Changing a nanobody against a DUF1840 domain-containing protein

The target was a DUF1840 domain-containing protein from unclassified Betaproteobacteria.

Target sequence: MLVKFESPSSGPFITTQSVAEQLVKAMGKSDSLEGIIVSKEVKKTIQKLELKVRLEKNELEYSEKSKVKFSQRAFPLIKMLKRAELKNEFIFWREI

Starting nanobody, numbered sequentially along the chain: QVQLQESGGGLVQAGGSLRLSCAASGSLSSILSIDWDRQAPGKQRELVATINRGGFTWYADSVKGRFTISRDNAKNTVYLQMNSLKPEDTAVYYCNAVRFDRSRTMQQYWGQGTQVTVSS

This is the structural model for those sequences.
């Protein structure tokens, strides 16, 4: 199953349900199949994701090098959120 | 309430082209994205192409370079131009539209589908 993340001024980001679950949880939301980050929540959401990226960076000094990083999975979503912040827009996701 | 009507399907030989249309009964300005999905016999429905309100697009790997999605807001219509058709493209093609209502509830609308048959 796939999940599509969307915002009015960005191209869509489509990923697997398991990756979407990680991203949605890191954004502080519980429903990986459907949801929204309204414009006033966008800045805080960026901060949450970037904190997890920093924490991952510290852990990887001592862990397996072949593991796909959270930062790699999150990058398209962080980019979408930053554009939404600039444009005072929202983002949303849904199962497809 | 949004109603979607697909048209433009039919029978075509491999290598041929078809253009599908998805006409909306409501204004496209309230629609956040429109997808084309397809379902072949015995298979699950799959996302083929999407276009959002800002004009950004996405295509499934199986159709990249052959299919083009576009949007005409004046006509309230989304198109799927399908070139270099293969027998594997044979399916019922559906359009799907997404918007949020006043209570921020996600609303999805589906057309009835149009048959595309590609003969070898």
């Amino acid at each position: 199953m796939l999940v599509k993340f969307e915002s009015p001024s960005s191209g869509p980001f489509i990923t697997t349900q398991s990756v979407a679950e990680q991203l949605v949880k890191a954004m502080g939301k519980s429903d990986s199949l459907e949801g929204i980050i309204v414009s006033k929540e966008v800045k805080k959401t960026i901060q949450k994701l970037e904190l997890k990226v920093r924490l991952e960076k510290n852990e990887l000094e001592y862990s397996e090098k072949s593991k796909v990083k959270f930062s790699q999975r999150a990058f398209p979503l962080i980019k979408m959120l930053k554009r939404a912040e600039l444009k005072n827009e929202f983002i949303f996701w849904r199962e497809i | 309430q949004v109603q979607l009507q697909e048209s433009g399907g039919g029978l075509v030989q491999a290598g041929g082209s078809l253009r599908l249309s998805c006409a909306a009964s409501g204004s496209l300005s309230s629609i956040l994205s429109i997808d084309w999905d397809r379902q072949a016999p015995g298979k699950q429905r799959e996302l083929v192409a999407t276009i959002n309100r800002g004009g950004f697009t996405w295509y499934a790997d199986s159709v990249k370079g052959r299919f083009t999605i576009s949007r005409d807001n004046a006509k309230n219509t989304v198109y799927l131009q399908m070139n270099s058709l293969k027998p594997e493209d044979t399916a019922v093609y559906y359009c799907n539209a997404v918007r949020f209502d006043r209570s921020r509830t996600m609303q999805q609308y589906w057309g009835q589908g149009t048959q595309v048959t590609v003969s070898s």

Nothing was measured in a laboratory: every structure and outcome was a computed prediction.

In round one, the R53W variant was a weaker predicted binder than the starting design, which remained the template. Arg53, in the binder's CDR2, had only grazed target Pro8, and tryptophan found no lasting contact. The large ring apparently had nothing to settle against.

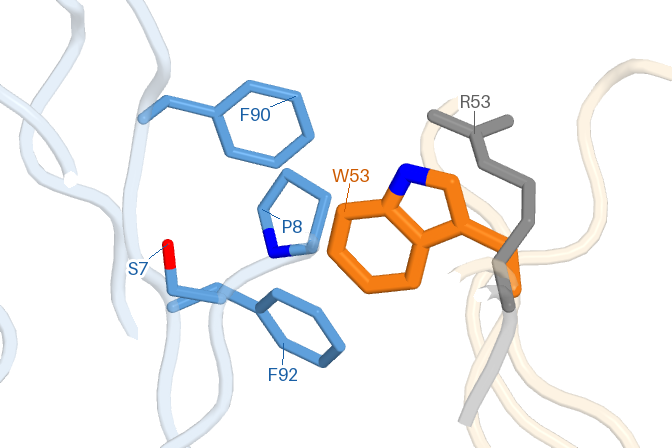
R53W near target Pro8, Phe90 and Phe92, with the old side chain gray, the new one orange and target residues blue. The close-ups each come from a single predicted structure, whose polar contacts are dashed; only those that persist from model to model count as bonds in the text.

Round two tried S33Y in CDR1, and predicted binding was far worse. Binder Ser33 had hydrogen-bonded to target Glu6, whereas the variant could not be placed reliably on the target. A site suited to a small hydroxyl group may have had no room for tyrosine.

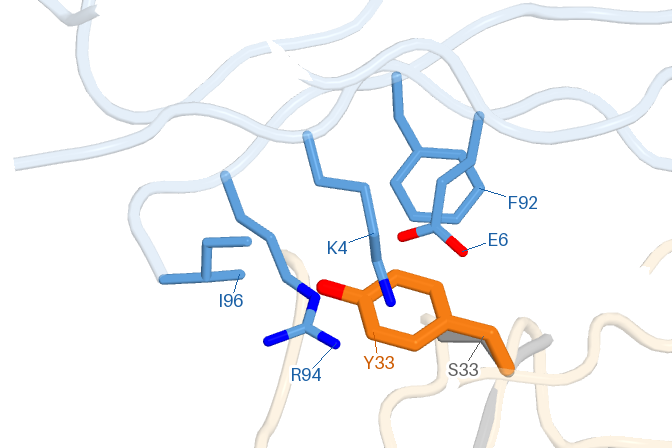
S33Y laid onto the earlier pose, near target Lys4, Glu6 and Arg94.

In round three, L32V was expected to make the nanobody bind more tightly, and the variant became the template. Like leucine, valine at this CDR1 position rested against target Phe90 and Phe92. The shorter side chain may have fitted those rings better, but the contacts did not explain the gain. Elsewhere, binder Arg104 came close to the similarly charged target Lys40.

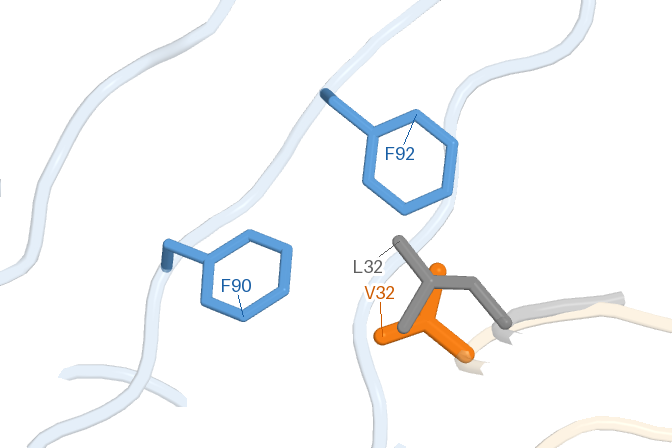
L32V beside target Phe90 and Phe92.

Round four's N52V and M106N left the nanobody a far weaker predicted binder. In CDR2, Asn52 had hydrogen-bonded to the target backbone at Ser7, Pro8 and Ser10, while Met106 in CDR3 had lain against target Glu34, Phe92 and Arg94. No dependable pose emerged. Valine's side chain cannot form hydrogen bonds and asparagine offers less nonpolar surface than methionine, so either could have been responsible.

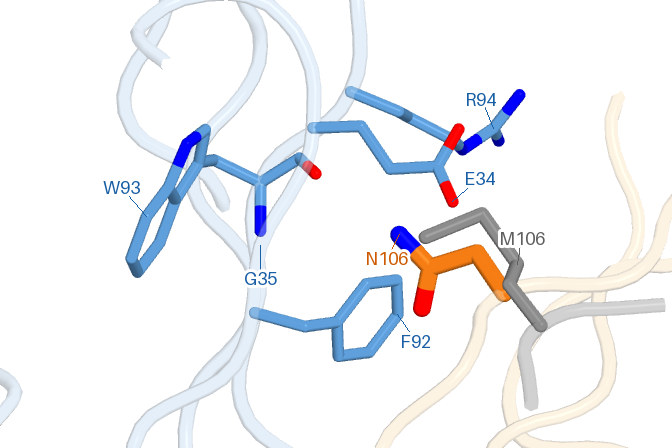
M106N laid onto the earlier pose, near target Glu34, Phe92 and Arg94.

As a variant of the template, G54L in round five was a far weaker binder in the prediction. Gly54, in CDR2, had shared a backbone hydrogen bond with target Pro8; leucine leaned on target Ser9 instead. Binder Asn52 also lost its bond to target Ser7, and binder Val32 its contact with target Phe90, suggesting that the added bulk disturbed the fit.

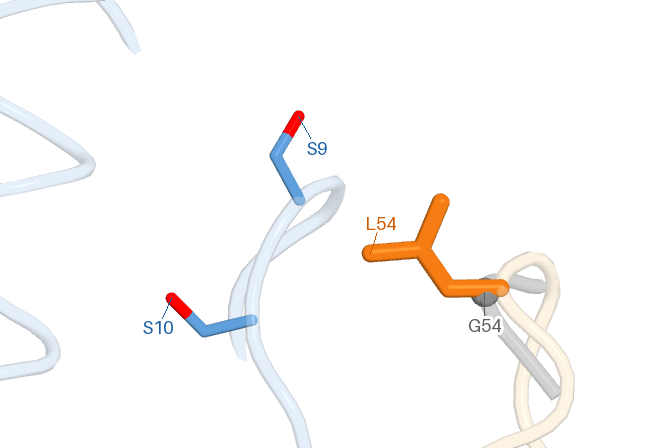
G54L near target Ser9 and Ser10, with the old binder laid onto the new pose.

Round six brought V32Y: modelled binding was worse. Tyrosine still met target Phe90 and Phe92, but binder Gly54 lost its backbone bond to target Pro8. The larger ring may have shifted the binder, at a cost not repaid by binder Arg104 moving away from target Lys40.

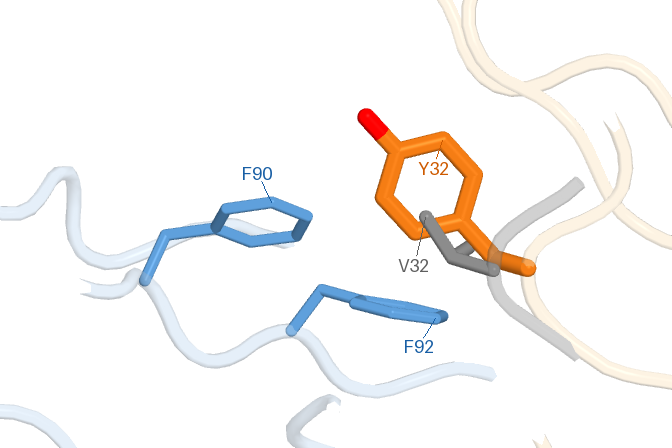
V32Y beside target Phe90 and Phe92.

In round seven, D35Y was predicted to leave the nanobody bound far less tightly. Asp35, in CDR1, had formed salt bridges with Lys4 and Arg94 on the target's strands. Tyrosine touched both and hydrogen-bonded to target Glu6, but these contacts seemed a poor substitute for a negative charge between two positive ones.

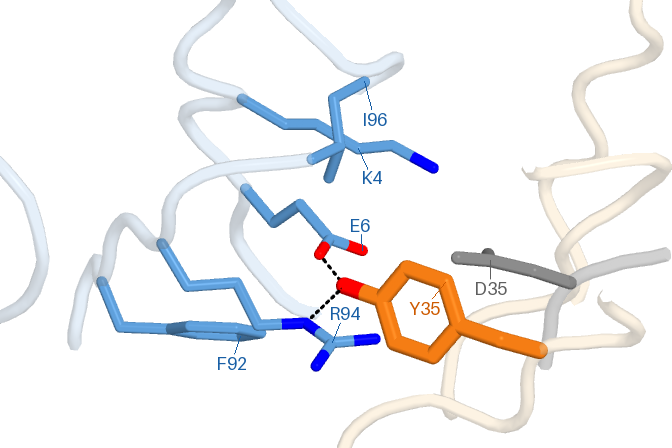
D35Y among target Lys4, Glu6 and Arg94.

Round eight's R53K and T57I, both in CDR2, made for a weaker predicted binder. Arginine had brushed target Pro8 and Phe90, and lysine brushed only Pro8. Binder position 57 hardly reached target Pro12 with either side chain. Such faint contacts offered no clear explanation.

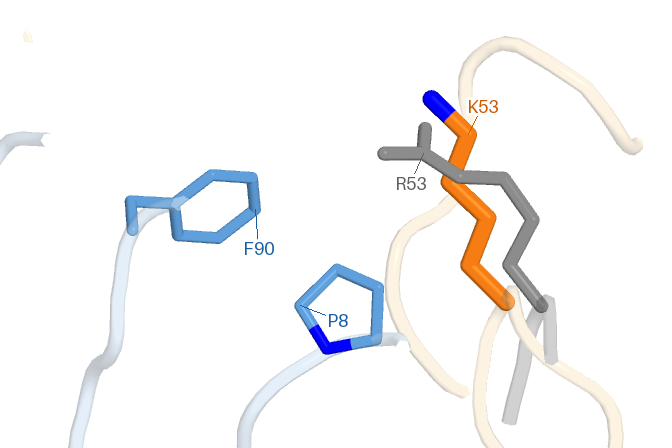
R53K near target Pro8 and Phe90.

The variant in round nine, N52D with R53L, was computed to bind far more weakly than the template. Binder Asn52 had bonded to the backbone of the target's Ser7–Ser10 loop, with Arg53 at the fringe; the variant had no trustworthy pose. Aspartate lacks asparagine's hydrogen-bond donor and could repel backbone carbonyls, although the leucine may also have contributed.

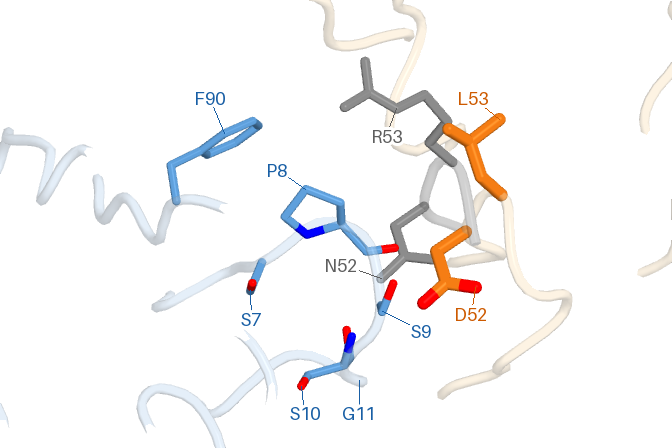
N52D and R53L near target Ser7 through Gly11 and Phe90.

Round ten paired R53V with R104M: predicted binding was better, and both entered the template. Binder Val53 sat against target Pro8, which arginine had only skimmed. In CDR3, Arg104 had pressed on target Val38 close to Lys40, while methionine lightly touched target Ile36 and Val38. Better packing or relief of charge repulsion could each have helped. Binder Ser33 also gained a hydrogen bond to target Arg94, while binder Val32 lost target Phe90.

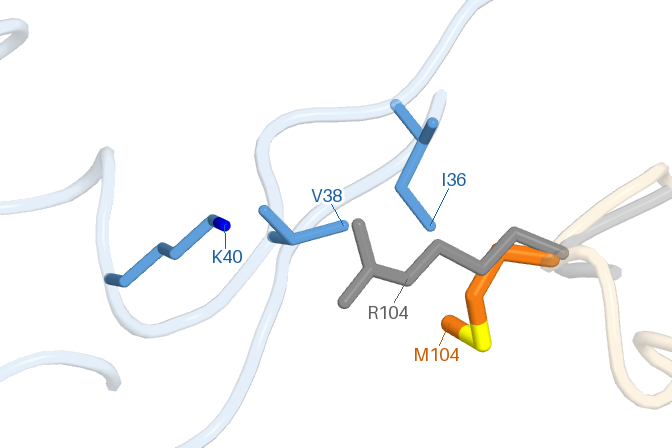
R104M near target Ile36, Val38 and Lys40.

In round eleven, G54I and F100W were expected to loosen binding greatly. Binder Ile54 traded the backbone bond with target Pro8 for contact with Ser9, as leucine had. In CDR3, Phe100 had covered target Ile36, Phe90 and Phe92, but tryptophan kept only Ile36. Binder Ser33, Asn52 and Phe56 lost contact with target Arg94, Ser7 and Ser9, respectively. Either replacement may have been too bulky.

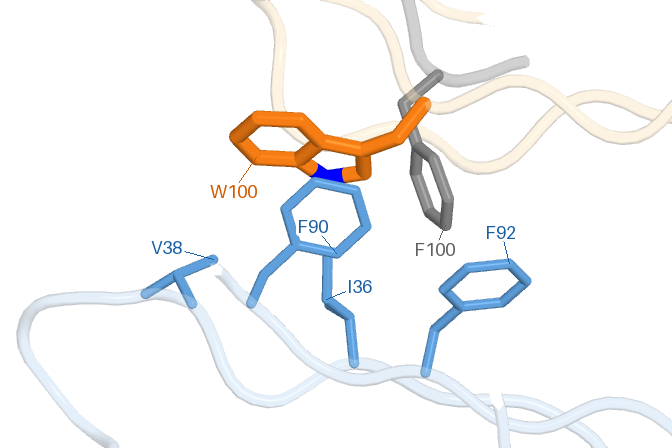
F100W near target Ile36, Phe90 and Phe92.

Round twelve's M106E and Q108D, both in CDR3, left a far weaker predicted binder. Met106 had rested on target Glu34 and Arg94, and Gln108 had hydrogen-bonded to that arginine. The variant could not be positioned with confidence. Acidic side chains might seem suited to target Arg94, but nearby Glu34 may have repelled them.

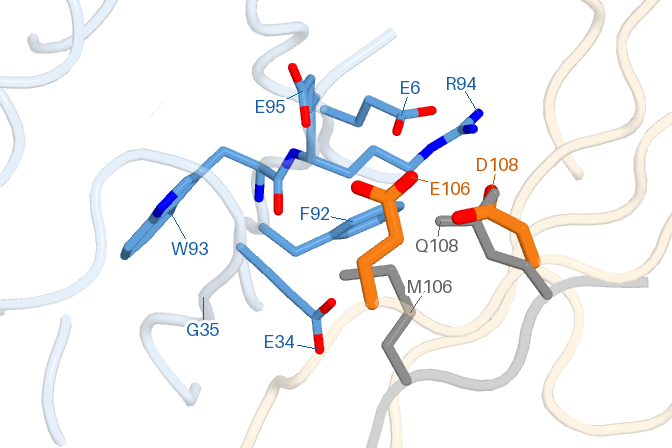
M106E and Q108D laid onto the earlier pose, near target Glu34, Phe92 and Arg94.

With N96A and F100M, round thirteen's variant was predicted to bind about as well as the template, which was retained. Binder Met100 kept phenylalanine's contacts with target Ile36, Phe90 and Phe92, suggesting that a ring was unnecessary. Target Arg94 lost its hydrogen bonds to binder positions 96, 33 and 108, while binder Met104 settled against target Val38. Losses and gains may have cancelled.

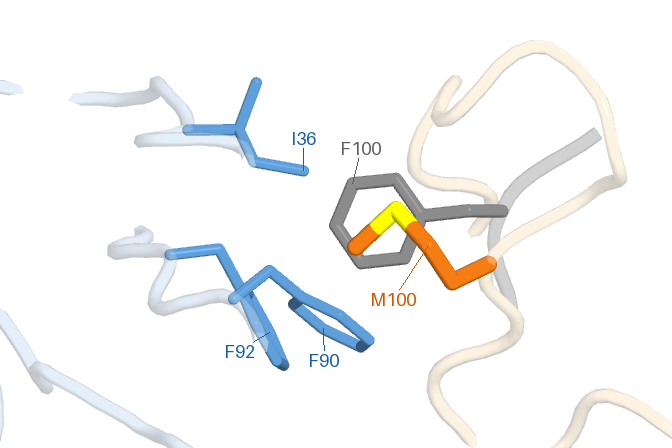
F100M beside target Ile36, Phe90 and Phe92.

Round fourteen combined G54S and F100I: modelled binding improved, and this became the template. Unlike leucine or isoleucine, serine at binder position 54 kept a hydrogen bond to the backbone of target Pro8. Binder Ile100 retained target Ile36, Phe90 and Phe92. Binder Val32 regained target Phe90 and binder Met104 closed onto target Val38, though binder Ser33 lost its bond to target Arg94. The hydrophobic fit seemed closer, but neither change could be credited alone.

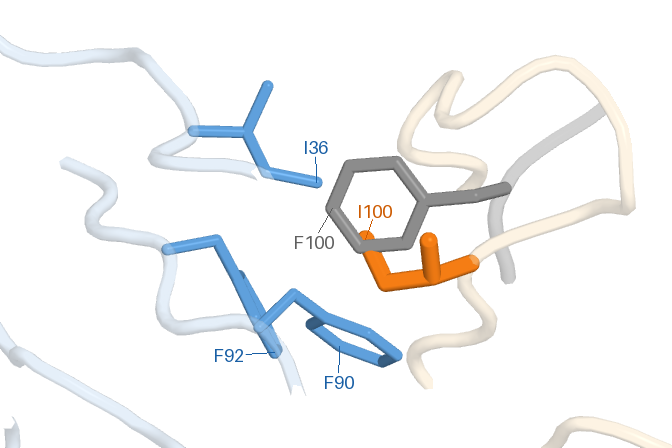
F100I beside target Ile36, Phe90 and Phe92.

In round fifteen, I100N was predicted to leave the nanobody bound far less tightly. Of isoleucine's target partners, asparagine kept only Phe90, and binder Met104 lost its hold on target Ile36. A polar amide was probably a poor match for this oily patch.

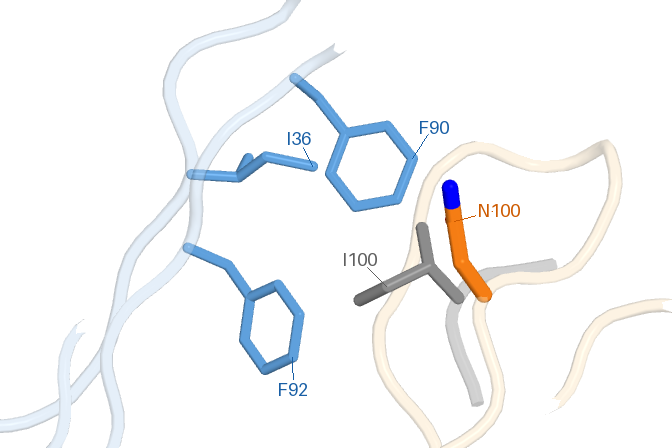
I100N beside target Ile36, Phe90 and Phe92.

Round sixteen's N52Q and F56I, both in CDR2, gave a far weaker predicted binder. Asn52 had hydrogen-bonded to the backbone of target Ser10, whereas the longer glutamine merely skimmed that loop. Ile56 kept target Ser9 and Ser10 but lost Gly11. Binder Asp35 also approached the similarly charged target Glu6, and packing against target Lys4 passed from binder Thr50 to Leu47, suggesting a wider shift.

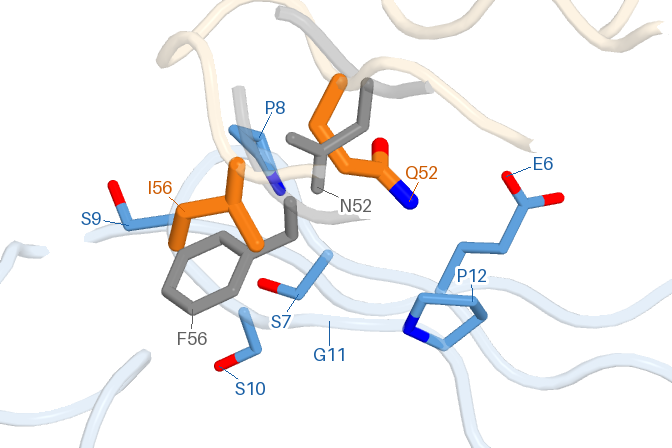
F56I and N52Q along target Glu6 through Pro12.

The best design came from round fourteen. It carried L32V, R53V, G54S, F100I and R104M, had a confidently modelled interface, and was predicted to bind far better than the start.

Final sequence: QVQLQESGGGLVQAGGSLRLSCAASGSLSSIVSIDWDRQAPGKQRELVATINVSGFTWYADSVKGRFTISRDNAKNTVYLQMNSLKPEDTAVYYCNAVRIDRSMTMQQYWGQGTQVTVSS

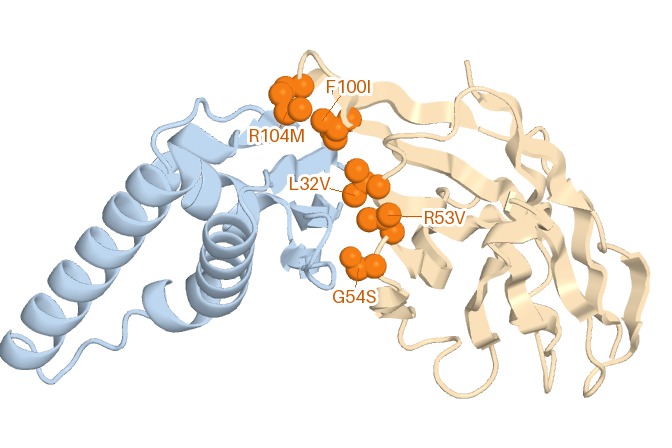
The final complex, with the target pale blue, the binder pale orange and side chains that differ from the start as orange spheres.

Against the target's hydrophobic patch of Ile36, Val38, Phe90 and Phe92, the predictions favored moderately sized nonpolar side chains: binder Val32, Ile100 and Met104. On the target's charged strands, they favored keeping binder Asp35 paired with target Lys4 and Arg94, and the small binder Ser33 bonded to target Glu6, with binder Met106 lying across target Glu34 and Arg94. Along the target loop around Pro8, they favored compact hydrogen-bonding residues, binder Asn52 and Ser54, with Val53 and Phe56 providing packing. Several of these preferences rested on paired changes and were therefore less certain.

The predictions went against large aromatics at binder positions 32, 33 and 53, tyrosine in place of the charge at 35, bulky side chains at 54 and a polar amide at 100. Every variant that replaced binder Asn52 or Met106 also fared badly, though always alongside another change.